The target was a blue (type 1) copper domain-containing protein from Halobacteria, or possibly one domain of it. Its binding site consisted mostly of loops, including S68–P71, S102–A105, F108, E110, R111 and L130–H132, together with the helical residues R100 and E134. All structures and effects described here were predicted, and none was measured.

Target sequence: MSSDTHSRRSVLRQSGIGVAGGMSVLAGCLGGLSGSSGPTVTMTGDLRFDPAEVTIESGETVTWENESGAPHTASAYEESLPEDAAYFASGGYESEQAVRQSTSARGFLERGDTYQYTFEVTGTYRYFCLPHEENGMIGAIVVE

Starting sequence of the 64-residue helical minibinder: SLIDEALRFVEEAMEEVKNEADYNYLRILYLALFRLKQAGVDEDSVRDWIEKVRERVREIRASQ

Modelled complex:
Amino acid sequence: MSSDTHSRRSVLRQSGIGVAGGMSVLAGCLGGLSGSSGPTVTMTGDLRFDPAEVTIESGETVTWENESGAPHTASAYEESLPEDAAYFASGGYESEQAVRQSTSARGFLERGDTYQYTFEVTGTYRYFCLPHEENGMIGAIVVE
Amino acid sequence: SLIDEALRFVEEAMEEVKNEADYNYLRILYLALFRLKQAGVDEDSVRDWIEKVRERVREIRASQ
Repeated sequence: MSSDTHSRRSVLRQSGIGVAGGMSVLAGCLGGLSGSSGPTVTMTGDLRFDPAEVTIESGETVTWENESGAPHTASAYEESLPEDAAYFASGGYESEQAVRQSTSARGFLERGDTYQYTFEVTGTYRYFCLPHEENGMIGAIVVE
Repeated sequence: SLIDEALRFVEEAMEEVKNEADYNYLRILYLALFRLKQAGVDEDSVRDWIEKVRERVREIRASQ
């Protein structure tokens, strides 16, 4: 149902229209096909989520894409989550504490990487980029 | 902080470099700095190393 997707390979996955033999070049569009596509949030070299706030309907999938050379993450503020909402973070961490205690690069999106999450529970989800929180790299997803 | 400043310095270089080898080297330096930050290392104990990192990054940027 709800899903975290973090991988460079998600960019290449495909069964696209008319895919057939060869398969040497897949221009895949295998996104969250729960019947909803959602917005893309760009992670920028100015150390921002753009747009900083997006509004979606329940069941929509947000895609974060890093177009900059700087590594970025997207991790929820756990205390501000809607009641009953699952935690989300690039890298699949299950809590804010796990995100903040990690010394791993697991959650990092490099240039061209994407992370996707499908939001089911209504409410406002505030989130941050771990290395750039002090730079004000903070965003919000409003799920209606 | 000294580590935060170094992280941003490396990030600026990562934006500028054009070849994969330089980018990958900068990524290694970035990850090393990030690990020191997350571990809460005393910055004075690593100051000399951080200055060498900054010098190396400057050399890479100048070679672009």

Each step mutated the binder and was compared with the parent sequence, the best design up to that point.

Step 1 was R8N+Y30L. R8, in helix 1, grazed target N135, while Y30, in helix 2, packed against target P71 and F108. The variant came out far behind in the prediction and was dropped. It had no reliable binding pose. Leucine may have covered the two target rings less well than an aromatic side chain, although R8N could also have contributed.

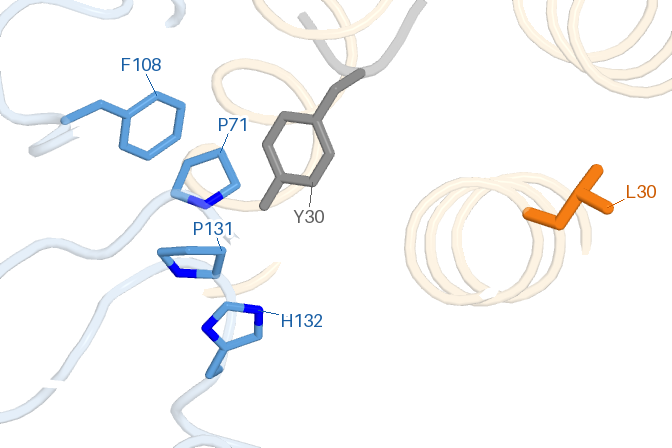
Y30L overlaid on the parent pose, with the old side chain in gray, the new one in orange and target P71, F108, P131 and H132 in blue. The close-ups each come from a single predicted structure, whose polar contacts are dashed; the text follows the consensus of the predictions, so the two can differ.

Step 2, M14L+Y30W, changed two residues that rested on target P71, with Y30 also touching F108. The pair was expected to enhance affinity greatly, and the variant became the parent sequence. W30 kept both tyrosine contacts and added target P131. L14 lay against target G69 and hydrogen-bonded to R111 through its own backbone. Binder Y23 and R35 gained hydrogen bonds to the target backbone, while L31 and Q38 lost some contacts. The larger indole plausibly covered the nonpolar patch more fully, but its share of the gain was not isolated.

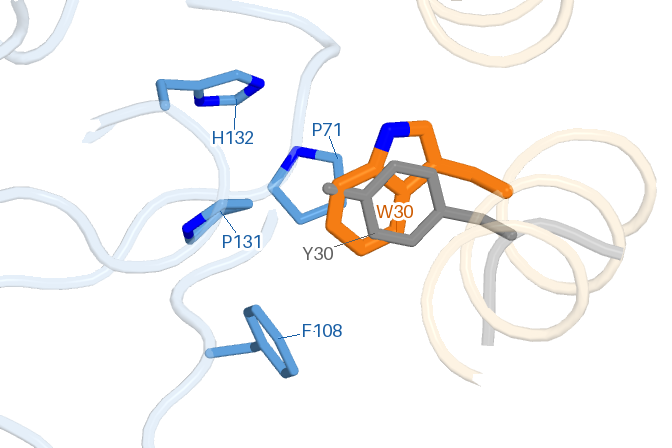
Y30W beside target P71, F108, P131 and H132.

In step 3, N24D+S45E altered positions in helices 2 and 3 that had no persistent contact with the target. This variant came out ahead in the prediction and was carried forward. Neither new residue engaged the target, and binder R8 lost a contact with target L47, so the contacts did not explain the gain.

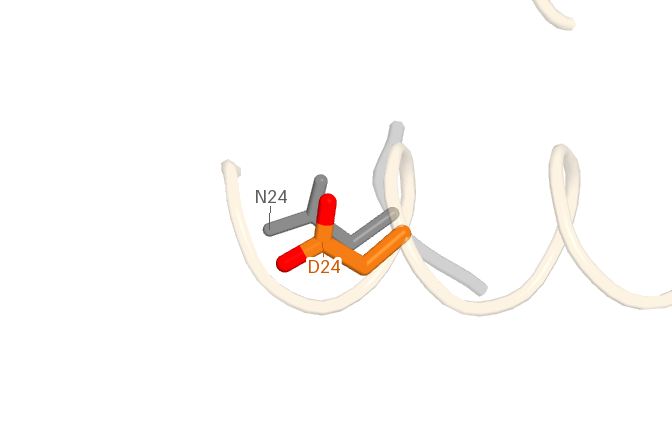
N24D, with no target residue near enough to be drawn.

Step 4 introduced E11Q+Q38M. E11 packed on target A70 and H132 and hydrogen-bonded to the histidine, whereas Q38 only brushed target R100, S102 and L130. A much weaker binder was expected, and the parent sequence was retained. Q11 kept only A70, and M38 made no lasting contact. Loss of the H132 interaction was a likely cause, since a neutral amide is generally a poorer hydrogen-bond acceptor than a carboxylate.

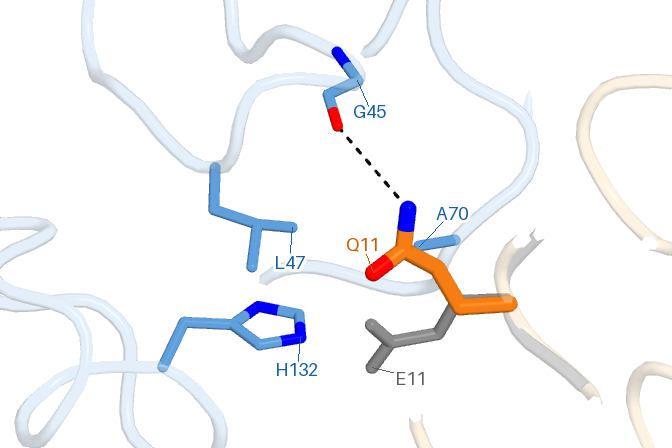
E11Q near target L47, A70 and H132.

Step 5 combined E15S+K37H. E15 lay against target S68, hydrogen-bonded to the backbone of G69 and A70, and formed a salt bridge with R111. K37 formed another with target E134. The mutations were expected to hurt and were not kept. S15 and H37 made only glancing contacts, and binder Y23 lost its hold on target G69, although R8 gained a hydrogen bond to target N135. Shorter, largely uncharged side chains probably could not replace the two ion pairs.

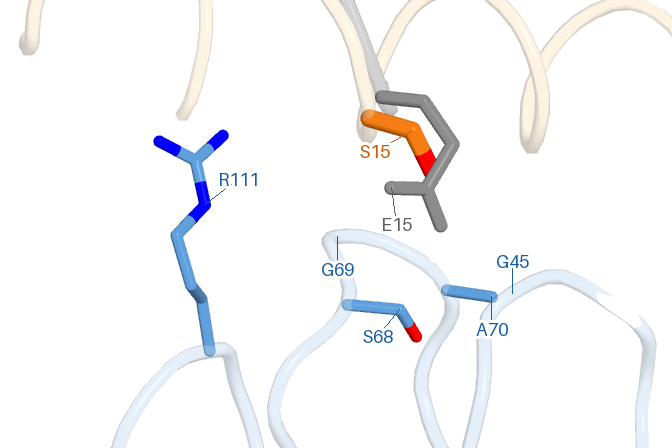
E15S beside target S68, G69, A70 and R111.

In step 6, E15D+W30Y shortened the glutamate that reached target S68–A70 and R111, and reverted the tryptophan covering P71, F108 and P131. Affinity was expected to fall sharply, so the parent sequence stood. D15 retained only the hydrogen bond to the target G69 backbone, suggesting that charge without reach was insufficient. Y30 touched target P71 and hydrogen-bonded to H132, but missed F108 and P131. Either loss could have mattered.

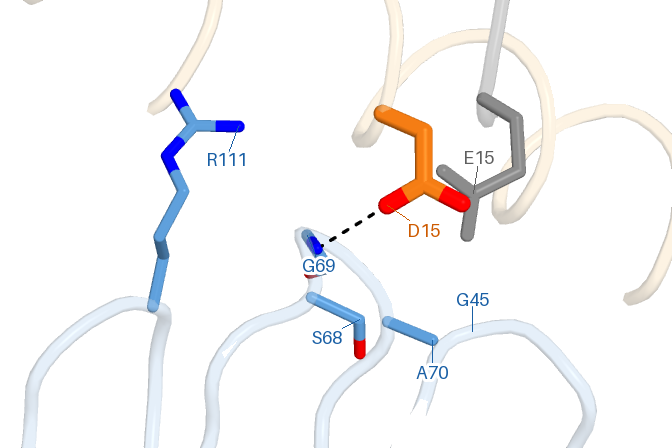
E15D beside target S68, G69, A70 and R111.

Step 7, E15P+K37Y, replaced the residues paired with target R111 and E134. The prediction placed this variant far behind, and it was discarded. No dependable pose emerged. Both charges were gone, and proline, lacking a backbone NH, may also have distorted helix 1.

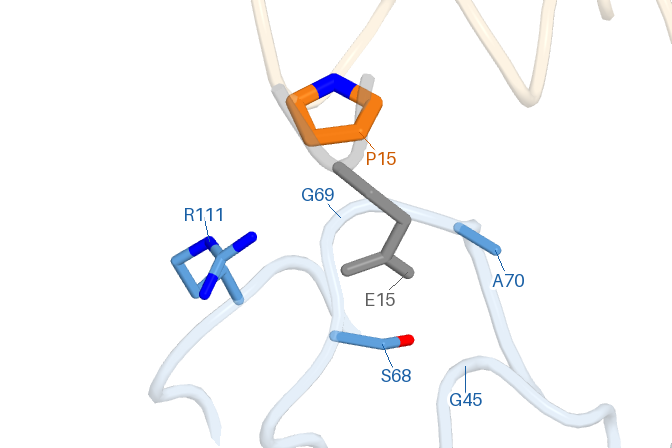
E15P near target S68, G69, A70 and R111.

Step 8 applied E15N+W30L to the polar contact with target S68–A70 and R111 and the nonpolar contact with P71, F108 and P131. The pair was expected to hurt severely and was set aside. The binder's placement became uncertain, perhaps because asparagine lacked the length and charge of glutamate, and leucine the broad face of tryptophan.

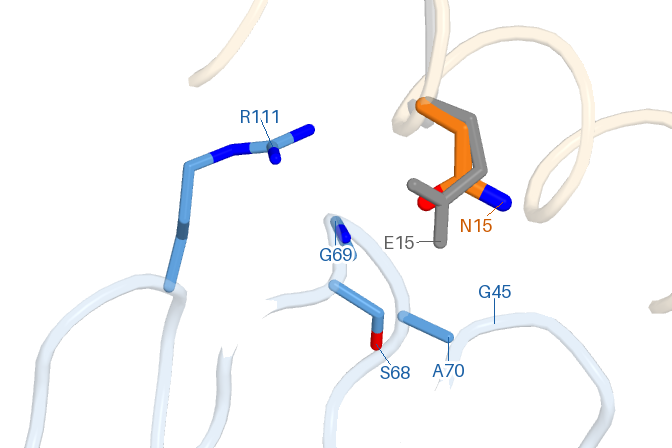
E15N overlaid on the parent pose, with target S68, G69, A70 and R111.

Step 9 was R27N+A39L, both in helix 2. R27 packed against target E110 and formed a salt bridge with it, while A39 had no regular target partner. A stronger binder was expected, and it became the parent sequence. N27 still touched E110 without the salt bridge, and L39 stayed clear of the target. Binder Y23 gained packing on E110, but D24 now sat near that like charge. The salt bridge thus appeared dispensable, though the contacts gave no clear reason for the gain. Leucine might have helped by stabilizing the binder itself.

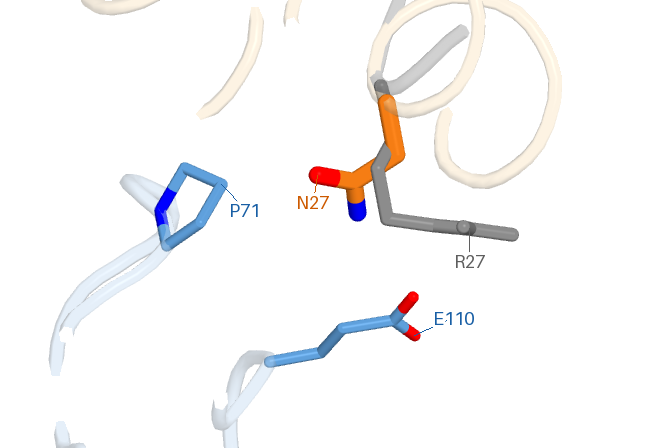
R27N near target P71 and E110.

Step 10 introduced E15N+W30M. In this parent sequence, E15 still engaged target S68–A70 and bonded to R111 through its own backbone, and W30 still covered target P71, F108 and P131. The variant trailed far behind in the prediction and was not adopted. Its pose was unresolved, suggesting that flexible methionine did no better than leucine in the company of N15.

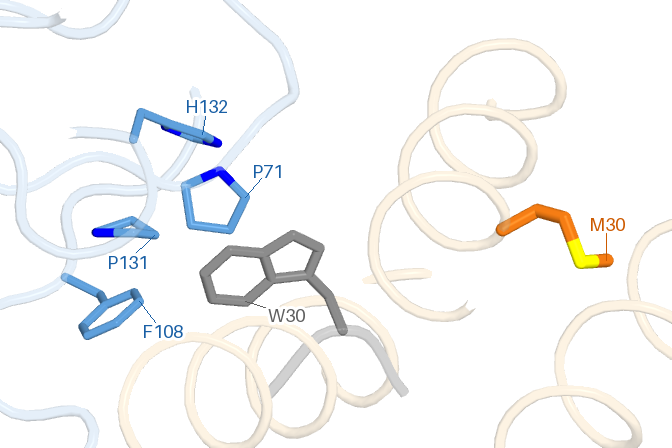
W30M overlaid on the parent pose, with target P71, F108, P131 and H132.

In step 11, I3L+Q38M changed a helix 1 residue with no stable target contact and a glutamine that now hydrogen-bonded to the backbone of target R100. Predicted affinity was essentially unchanged, and the parent sequence was kept. L3 remained off the interface, M38 skimmed target R100, S102 and T103, and binder R35 lost its bond to the target S104 backbone. These peripheral bonds seemed to matter little, which pointed to E11Q as the likelier cause of the loss in step 4.

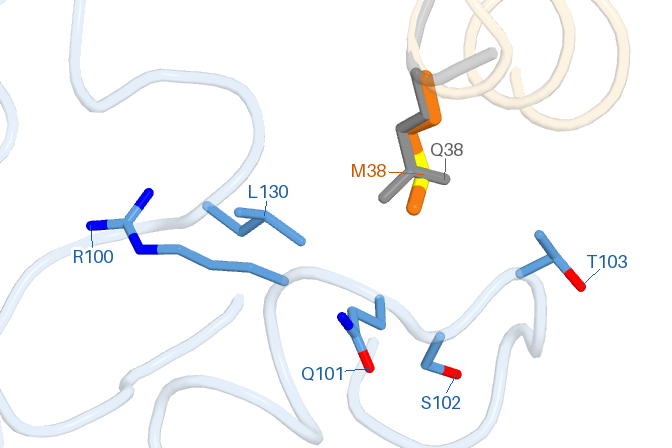
Q38M beside target R100, S102, T103 and L130.

Step 12, W30I+F34A, replaced aromatics one helical turn apart. Both packed on target F108 and P131, with W30 also reaching P71 and F34 reaching L130. The mutations were expected to reduce affinity greatly and were rejected. No well-defined complex was obtained, probably because the smaller side chains left much of the hydrophobic patch uncovered.

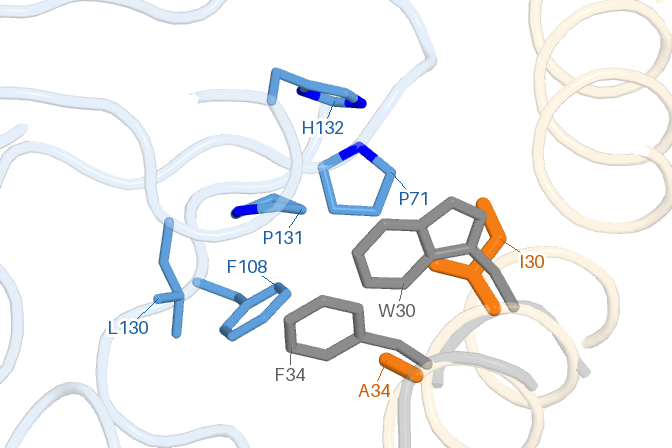
W30I+F34A overlaid on the parent pose, with target P71, F108, L130 and P131.

Step 13, E11K+E15R, reversed the charges of the glutamates contacting target A70 and H132, and S68–A70 and R111, respectively. The variant was expected to be a far weaker binder and was dropped. It lacked a reliable pose. Neither basic side chain could accept hydrogen bonds as glutamate did, and target R111 may have repelled R15.

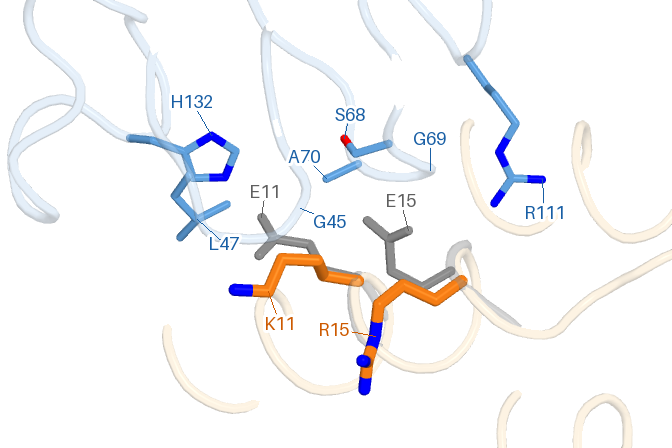
E11K+E15R overlaid on the parent pose, with target G69, A70, R111 and H132.

Step 14 combined Y23F+L31T. Y23 packed on target G69, E110 and R111 and hydrogen-bonded to the backbone of G69 and R111, while L31 rested on target F108. The prediction put the variant well behind, by a large margin, leaving the parent sequence in place. The pose could not be assigned with confidence. Phenylalanine lacked the hydrogen-bonding hydroxyl, and threonine offered less nonpolar surface and lower helix propensity, so either could have been responsible.

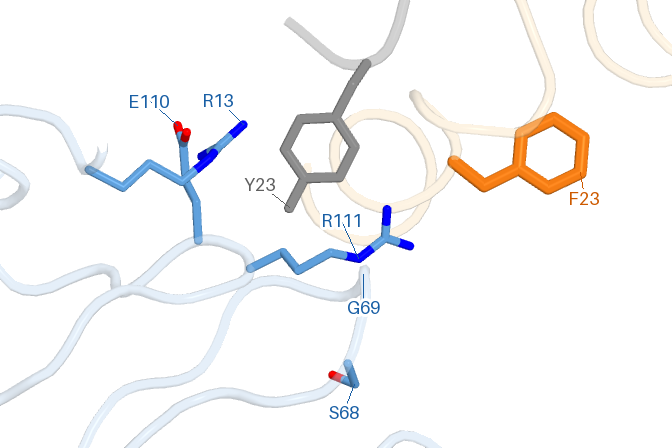
Y23F overlaid on the parent pose, with target G69, E110 and R111.

In step 15, E15K+W30R put positive charges in place of the glutamate at target S68–A70 and the tryptophan on P71, F108 and P131. This was expected to hurt badly and was not carried forward. The binder found no convincing pose. Lysine presumably suited neither the loop's backbone NH groups nor nearby R111, and arginine would have brought charge onto a nonpolar surface.

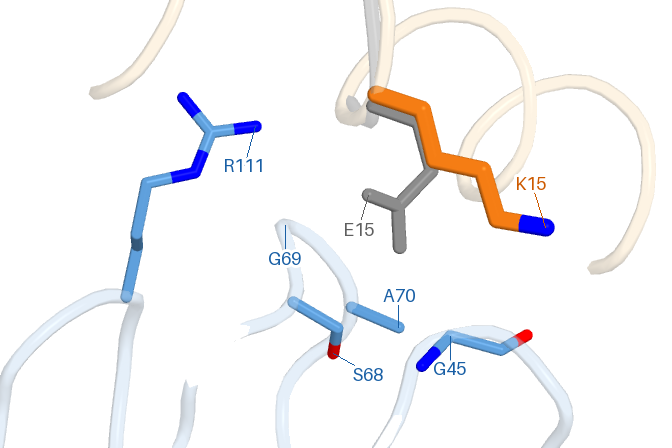
E15K overlaid on the parent pose, with target S68, G69, A70 and R111.

Step 16 was E11D+N27F, at residues touching target A70 and H132, and target E110, respectively. A large reduction in affinity was expected, and the parent sequence was retained. D11 nevertheless kept the glutamate's contacts, including the H132 hydrogen bond, F27 packed on target P71 and E110, and binder L14 also reached P71. These contacts did not account for the loss, though a shorter acid or a bulky ring could have strained the fit.

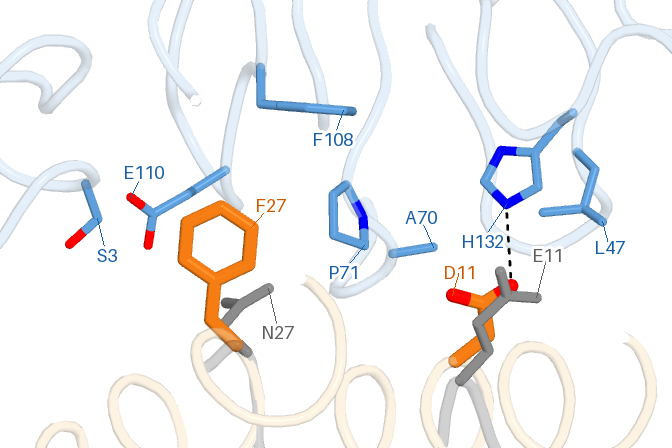
E11D+N27F with target A70, P71, E110 and H132.

The best design overall was that of step 9, carrying M14L+N24D+R27N+Y30W+A39L+S45E. It had a confidently modelled interface and came out far ahead of the starting design in the prediction.

Final sequence: SLIDEALRFVEEALEEVKNEADYDYLNILWLALFRLKQLGVDEDEVRDWIEKVRERVREIRASQ

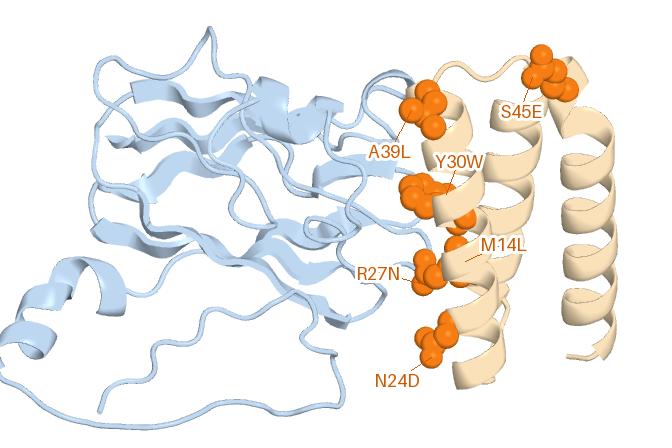
The final complex, with the target in pale blue, the binder in pale orange and side chains differing from the start as orange spheres.

Overall, the predictions favored large nonpolar side chains on helix 2 over target P71, F108, L130 and P131, namely tryptophan at binder position 30 supported by L31 and F34. Beside this patch they favored precise hydrogen bonding, from glutamate at 11 to target H132, glutamate at 15 to the G69–A70 backbone, and tyrosine at 23 to the G69 and R111 backbone. Binder L14 against target G69 and K37 paired with target E134 accompanied this arrangement, while position 38 appeared tolerant and position 27 needed no salt bridge. The predictions disfavored variants with shortened, neutral or basic residues at 11 or 15, smaller or charged residues at 30, alanine at 34, or Y23F+L31T. Because mutations were always made in pairs, these preferences for individual positions remained inferences.